Biochemist: A tyrosine sits on a helix of our target, a SnoaL 3 domain protein of the NTF2 superfamily from the Alteromonas/Salinimonas group. The target reads: MLRIAMVLLLLQIGSVHASDKAEIGTVLDDLHRYAANANMKAYFSLYNEDAVFIGTDASETWTLEDFKQYASPVFSSGKGWTYTPVERQITVAKSAQTAWFVEMLHSETYGTTRGTGVLVKSEDQWKIAQYHLTIPIPNAIARDVTSTIKAMDN

Our 94-residue minibinder starts as: METIEEKEKKFQFFQAYLFGVPQIIDSKEELEEIIKKIEEIKEEMKEFLKELEELIKSGSGESLKELKRKYRQHRRKYKGLKLLYEYFKEKYNQ

Predicted structure:
Amino acid sequence: MLRIAMVLLLLQIGSVHASDKAEIGTVLDDLHRYAANANMKAYFSLYNEDAVFIGTDASETWTLEDFKQYASPVFSSGKGWTYTPVERQITVAKSAQTAWFVEMLHSETYGTTRGTGVLVKSEDQWKIAQYHLTIPIPNAIARDVTSTIKAMDN
Amino acid sequence: METIEEKEKKFQFFQAYLFGVPQIIDSKEELEEIIKKIEEIKEEMKEFLKELEELIKSGSGESLKELKRKYRQHRRKYKGLKLLYEYFKEKYNQ
Repeated sequence: MLRIAMVLLLLQIGSVHASDKAEIGTVLDDLHRYAANANMKAYFSLYNEDAVFIGTDASETWTLEDFKQYASPVFSSGKGWTYTPVERQITVAKSAQTAWFVEMLHSETYGTTRGTGVLVKSEDQWKIAQYHLTIPIPNAIARDVTSTIKAMDN
Repeated sequence: METIEEKEKKFQFFQAYLFGVPQIIDSKEELEEIIKKIEEIKEEMKEFLKELEELIKSGSGESLKELKRKYRQHRRKYKGLKLLYEYFKEKYNQ
């Protein structure tokens, strides 16, 4: 009786984490789908109210309010952004109240990009607390790229 | 009259817009509108840099350090916008 109850508890804990990873994956898939379809209301519904968006430019650390101001003319055009998920890894904290992820994305314009961030569970829903978009630089060309960047400082 | 902070947001949002606006722009009409807007913002950024220079001449202390930081940051942004201008002009002429 005790051994069976312990096994059932462990199986239930494992099922909860698998469900959390699946739900977080859906949130992230919906994020990119809503952006591609220029659905601003649905897109921003996925964010926690105090979320931060970090863009590819070093100057871009935006509150949700500022990010909405930036996004408004893009989504109003009806075109939005298109980033297609290629790979993703999701980690759920032991508490099941915080999670973090890394994903690789394809952009027609910029090629390989990387998304990373944090989600928090709020009122039994996973919400994005931070999303950071990056254009990774291959090591083989990093010196050429950084030389060009340094030249902009002159 | 726009404040310094309002101008900074405008310039930041515009450069981010050029990064995030439709990733394939082939219409000459769309390119022409973008080029015209870049010309407008370039001129506004040039005037903003002059405004910061005048404030730097009259300022000192912590305010002076912050004004010099803003000047360097926006001088870099202005150079970046000139590079984007040339990119879109070349694309338009193809």

How does it meet that tyrosine?

Structural biologist: Phe13 and Ala16, in binder helix 1, rest against it: target Tyr70. Binder Phe19 lies against target Tyr110, while helices 2 and 3 add salt bridges. These structures and all binding effects are computed predictions, not measurements.

Biochemist: Is the first step, binder Ser63→Glu with Lys82→Leu, favourable for binding?

Structural biologist: Yes, predicted favourable, and it becomes the baseline. Neither helix 3 position steadily touches the target, before or after. Binder Asp26 gains a salt bridge to target Lys79 and Gln23 loses a hydrogen bond to target Thr109, which doesn't clearly explain the gain.

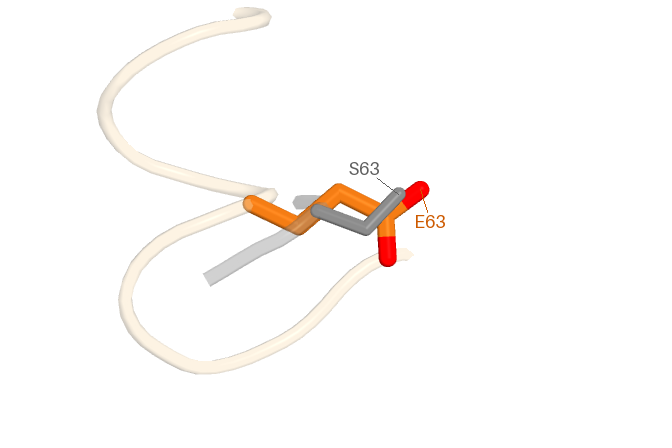
Ser63→Glu, old side chain gray and new orange, with no target residues, otherwise blue, close enough to draw. Dashes in these pictures mark polar contacts in a single prediction; the text counts only contacts that most of the models share.

Biochemist: Give me a call on Phe13→Met, Gln15→Arg and Tyr92→Arg: keep, cut, or indifferent?

Structural biologist: Cut; predicted binding worsens greatly. Binder positions 12 and 13 both lose target Trp62, and Arg15 gives up glutamine's hydrogen bond to target Asp57. Position 92 stays outside the interface, so a loosened helix 1 seems the likelier cause.

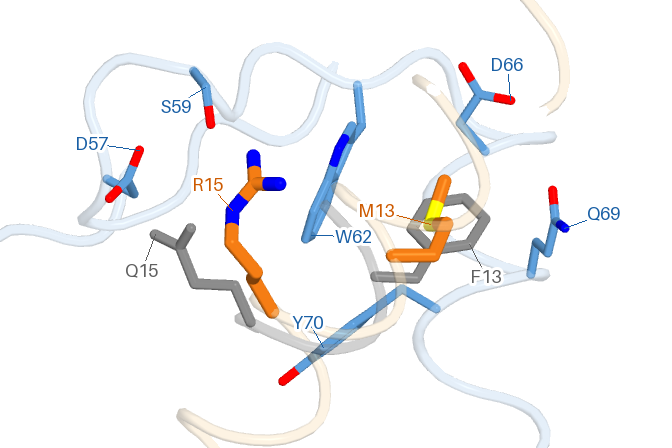
Phe13→Met and Gln15→Arg with target Asp57, Trp62 and Tyr70.

Biochemist: Do Gln15→Trp, Phe19→Met and Glu30→His undermine what the baseline does well?

Structural biologist: Yes, severely in the prediction, and the binder has no reliable placement. The original residues hydrogen-bond to target Asp57, fit against target Tyr110 and Ile135, and pair with target Lys79, respectively. Disturbing any could matter.

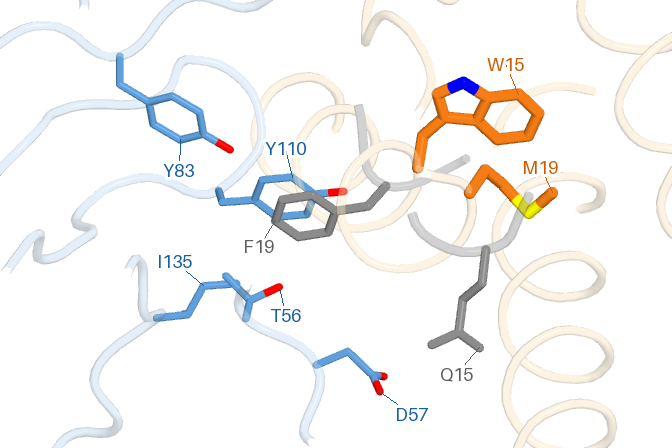
Phe19→Met and Gln15→Trp, overlaid on the baseline pose, with target Asp57, Tyr110 and Ile135.

Biochemist: Are Phe13→Met and Gln15→Arg by themselves likely to strengthen binding?

Structural biologist: No, they are predicted to weaken it sharply, leaving the docking uncertain. Restoring binder Tyr92 therefore rescues nothing, though the two helix 1 replacements remain unseparated.

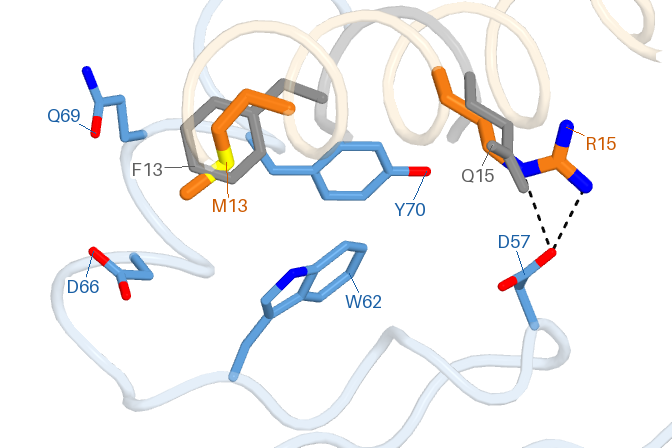
Phe13→Met and Gln15→Arg with target Asp57, Trp62, Asp66 and Tyr70.

Biochemist: Is binding better after Phe13→Tyr, Glu30→Gln and Arg75→His, or not?

Structural biologist: Not. It's modelled as far worse, with no dependable arrangement. Tyrosine brings a hydroxyl to the target's Trp62 and Tyr70 patch, glutamine removes the charge facing target Lys79, and histidine may not reach target Asp153's backbone as arginine does.

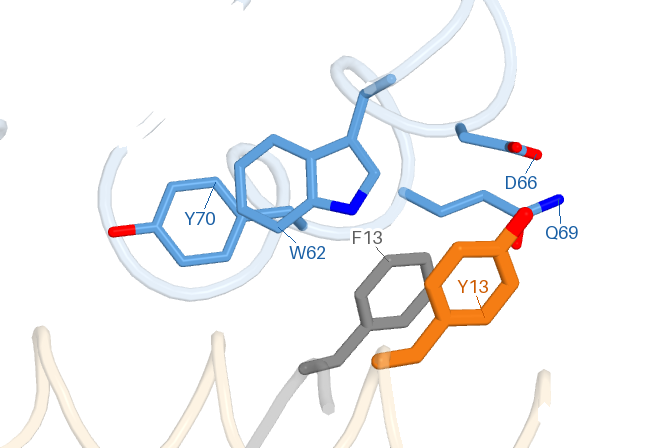
Phe13→Tyr with target Trp62, Asp66, Gln69 and Tyr70.

Biochemist: Could you say whether Phe13→Trp with Glu30→Asp is favourable?

Structural biologist: It's predicted to be strongly unfavourable, and the contacts are unresolved. The larger ring might crowd target Trp62 and Tyr70, while the shorter acid on helix 2 might miss target Lys79.

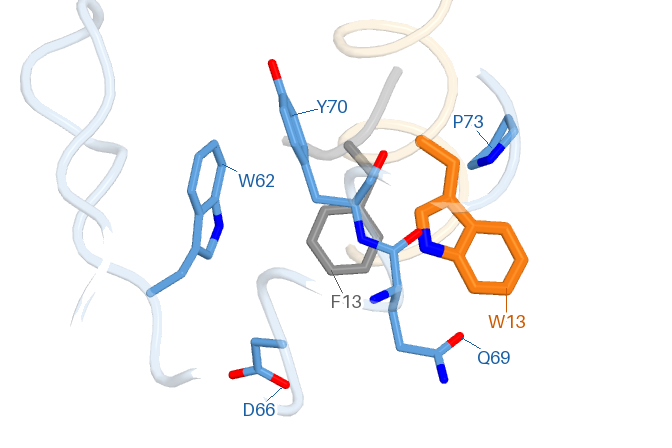
Phe13→Trp with target Trp62, Tyr70 and Pro73.

Biochemist: Keep or cut Arg76→Asn with Leu83→Ile?

Structural biologist: Cut; computed binding falls steeply, and no convincing complex emerges. In helix 3, Arg76 lies along target Met152 and pairs with Asp153, whereas Leu83 only grazes that methionine. Losing arginine's length and charge is a plausible cause.

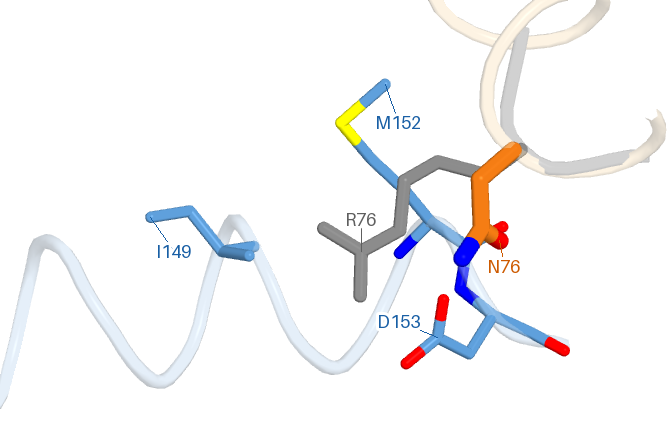
Arg76→Asn, overlaid on the baseline pose, with target Ile149, Met152 and Asp153.

Biochemist: Do Gln12→Asn, Phe19→Lys and Leu83→Glu undermine the baseline?

Structural biologist: Yes, heavily by prediction, with the binder's position uncertain. Asparagine may be too short for Gln12's hydrogen bonds to target Ser59 and Trp62. The other replacements put charges where hydrophobic side chains face target Ile135 and Met152.

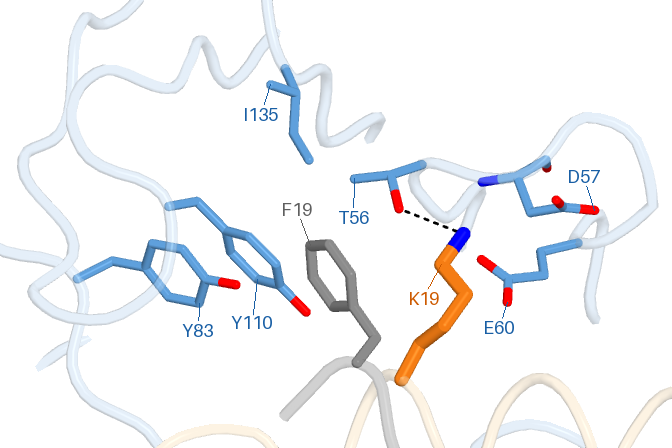
Phe19→Lys with target Thr56, Tyr110 and Ile135.

Biochemist: Are Lys9→Met, Ala16→Lys and Lys77→Gln likely to strengthen binding?

Structural biologist: No, they are expected to weaken it. Met9 touches target Asp66 but forfeits the salt bridge, while Gln77 retains the hydrogen bond to target Ser59. Lys16 gains a bridge to target Glu60, apparently too little compensation.

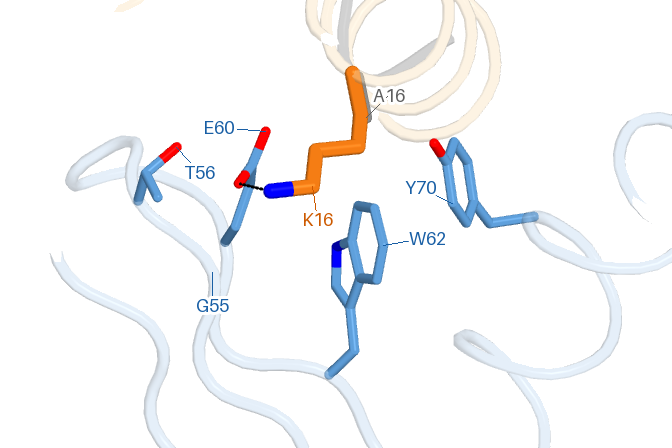
Ala16→Lys with target Glu60, Trp62 and Tyr70.

Biochemist: Is binding better after Ile24→Leu and Arg75→Lys?

Structural biologist: No, it's predicted to be worse. Leu24 preserves isoleucine's contacts with target Lys79, but Lys75 loses the hydrogen bond to target Asp153's backbone and only brushes Asn154. Arginine's longer reach may matter there.

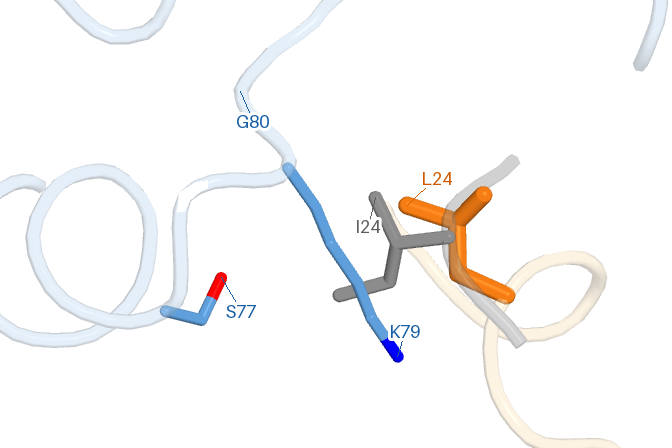
Ile24→Leu with target Ser77, Lys79 and Gly80.

Biochemist: Is the step combining Phe13→Met, Gly20→Phe and Pro22→Val favourable?

Structural biologist: Yes, predicted to be highly favourable, and all three join the baseline. Where glycine makes no lasting contact, Phe20 reaches from helix 1 to target Tyr70, Val74 and Trp81. Met13 keeps phenylalanine's partners, this time including target Trp62, while Val22 has less contact with target Thr109 than proline does. The newly covered hydrophobic surface probably helps, though no replacement is isolated.

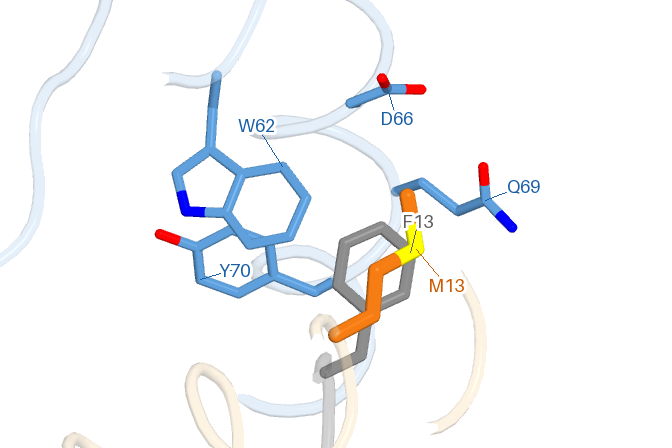
Phe13→Met with target Trp62, Asp66, Gln69 and Tyr70.

Biochemist: Your call on Lys9→Tyr with Glu30→Lys: keep, cut, or indifferent?

Structural biologist: Cut; modelled binding worsens. Tyr9 trades a salt bridge for hydrogen bonds to target Asp66 and Gln69, and Lys30 cannot pair with target Lys79. Added packing from binder Gln23 and Ile24 seems not to repay the lost charge pairs.

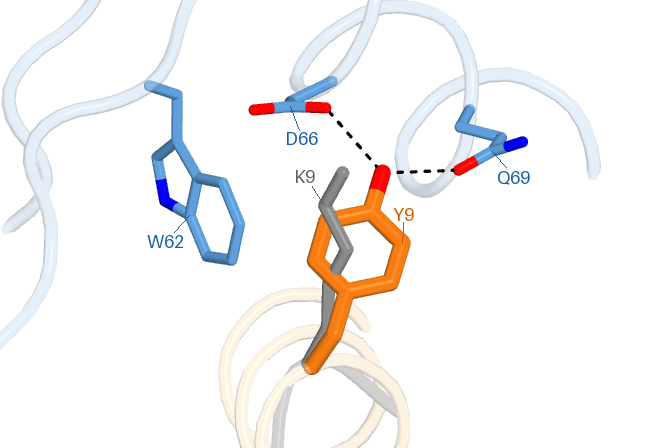
Lys9→Tyr with target Trp62, Asp66 and Gln69.

Biochemist: Do Glu2→Leu, Gln15→Arg and Tyr85→Arg undermine the baseline?

Structural biologist: Yes, predicted binding declines. Despite its positive charge, Arg15 abandons glutamine's contact with target Asp57 and merely skims Ser59. Positions 2 and 85 make no steady contact either way, though they could affect the binder's fold.

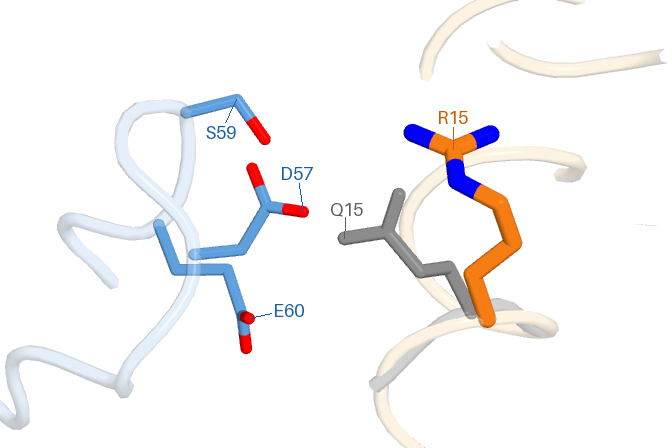
Gln15→Arg with target Asp57, Ser59 and Glu60.

Biochemist: Is Met13→Glu with His74→Asn likely to strengthen binding?

Structural biologist: No, it's expected to weaken it greatly. Glu13 still meets target Trp62 and Tyr70, but puts a negative charge beside target Asp66, suggesting repulsion. Position 74 stays off the interface, while binder Lys77 loses its links to target Asp57 and Ser59.

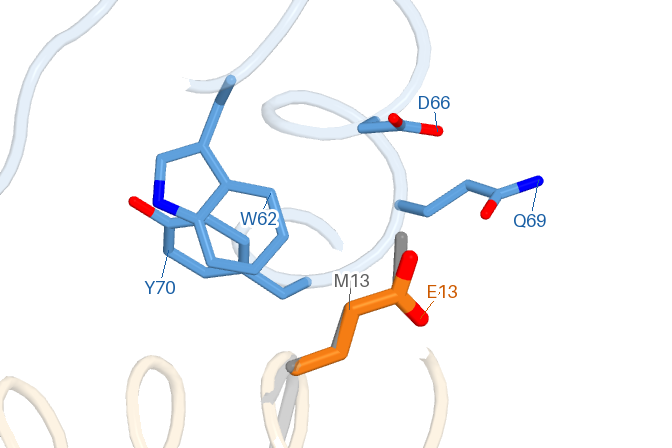
Met13→Glu with target Trp62, Asp66 and Tyr70.

Biochemist: Is binding better after Phe20→Ala and Gln23→Ala, or not?

Structural biologist: Not. It's computed to be far worse. Ala20 still touches target Tyr70 and Val74 but misses Trp81. Ala23 loses the hydrogen bond to target Tyr83 and the packing against Tyr110. Methyl groups seem too small to span this aromatic surface.

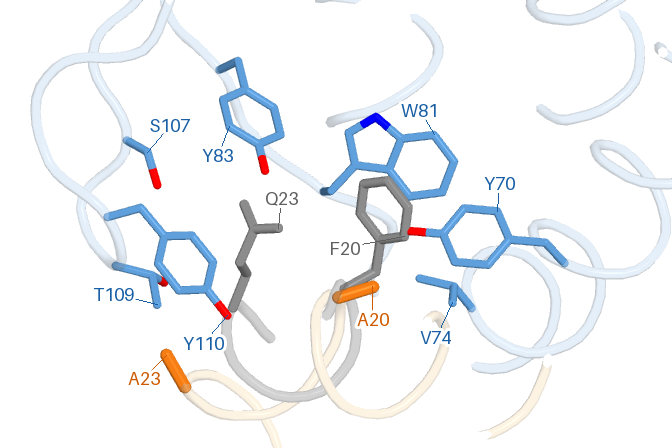
Phe20→Ala and Gln23→Ala with target Tyr70, Trp81, Tyr83 and Tyr110.

Biochemist: Is Phe19→Leu with Glu30→Gln a favourable change?

Structural biologist: No, very unfavourable in the model. Leu19 holds target Tyr110 but lets go of Thr56, Leu133 and Ile135, suggesting that hydrophobicity cannot substitute for the ring's reach. Neutral Gln30 also loses the salt bridge to target Lys79, so both may contribute.

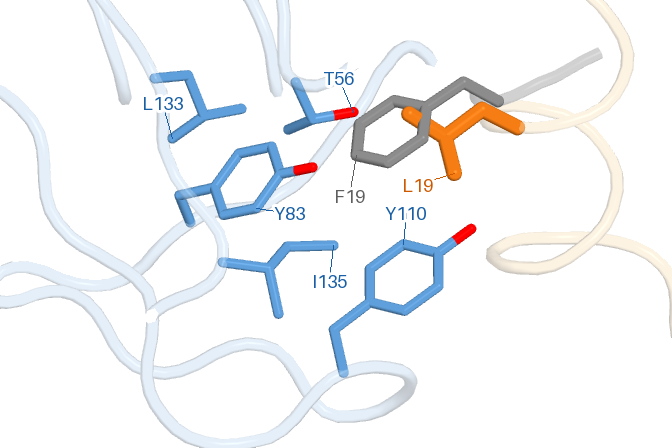
Phe19→Leu with target Thr56, Tyr110, Leu133 and Ile135.

Biochemist: Keep or cut Met1→Ser, Ile25→Val and Gly80→Asp?

Structural biologist: Cut; predicted binding drops sharply. The two loop positions have no regular target contact, and position 80 in helix 3 only grazes target Met152 either way. Binder Gln15 and Lys77 lose target Asp57, but the replaced residues' contacts don't explain why.

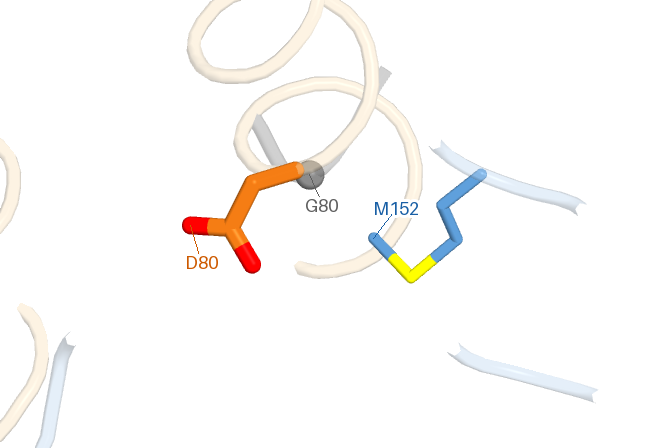
Gly80→Asp with target Met152.

Biochemist: Do Gln15→Leu, Tyr17→Trp and Asp26→Thr undermine the baseline?

Structural biologist: Yes, modelled binding is weaker. Leu15 leaves target Asp57, and Thr26 loses a faint contact with target Lys79. Trp17 gives up tyrosine's fit against target Pro73 and Val74, perhaps because it is too bulky.

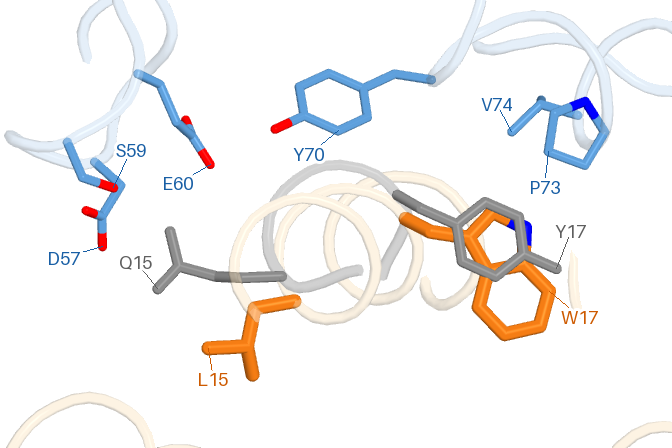
Tyr17→Trp and Gln15→Leu with target Asp57, Pro73 and Val74.

Biochemist: Which design is best overall?

Structural biologist: The one carrying Ser63→Glu, Lys82→Leu, Phe13→Met, Gly20→Phe and Pro22→Val. It is predicted to bind far better than the start, through a confidently modelled interface, and reads: METIEEKEKKFQMFQAYLFFVVQIIDSKEELEEIIKKIEEIKEEMKEFLKELEELIKSGSGEELKELKRKYRQHRRKYKGLLLLYEYFKEKYNQ

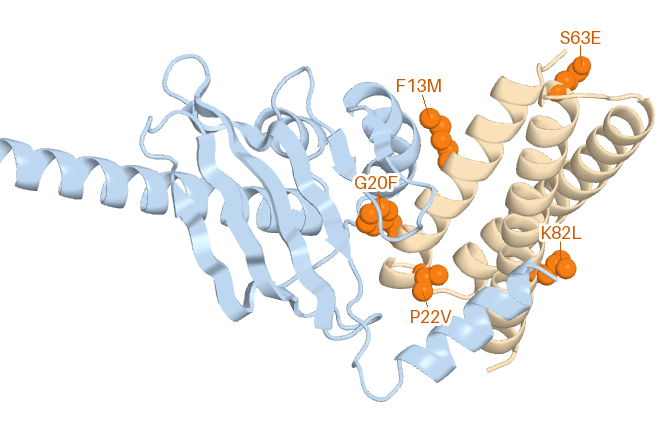
The final complex, target pale blue and binder pale orange, with side chains that differ from the start as orange spheres.

Biochemist: So what does this target want from a binder?

Structural biologist: The predictions favour a hydrophobic face on helix 1, although grouped replacements make each position's role an inference. That means phenylalanine at 19 for target Tyr110, Leu133 and Ile135, and at 20 for target Tyr70, Val74 and Trp81. Methionine or phenylalanine at 13 and a small Ala16 cover target Trp62 and Tyr70, with Tyr17 against target Pro73. Glutamines at 12, 15 and 23 meet target Trp62, Asp57 and Tyr83.

Around that face, they favour complementary charges: binder Lys9, Glu30, Arg76 and Lys77 opposite target Asp66, Lys79, Asp153 and Asp57, respectively. They argue against an acid at 13, arginine at 15, smaller side chains at 19, 20 and 23, and giving up those salt bridges.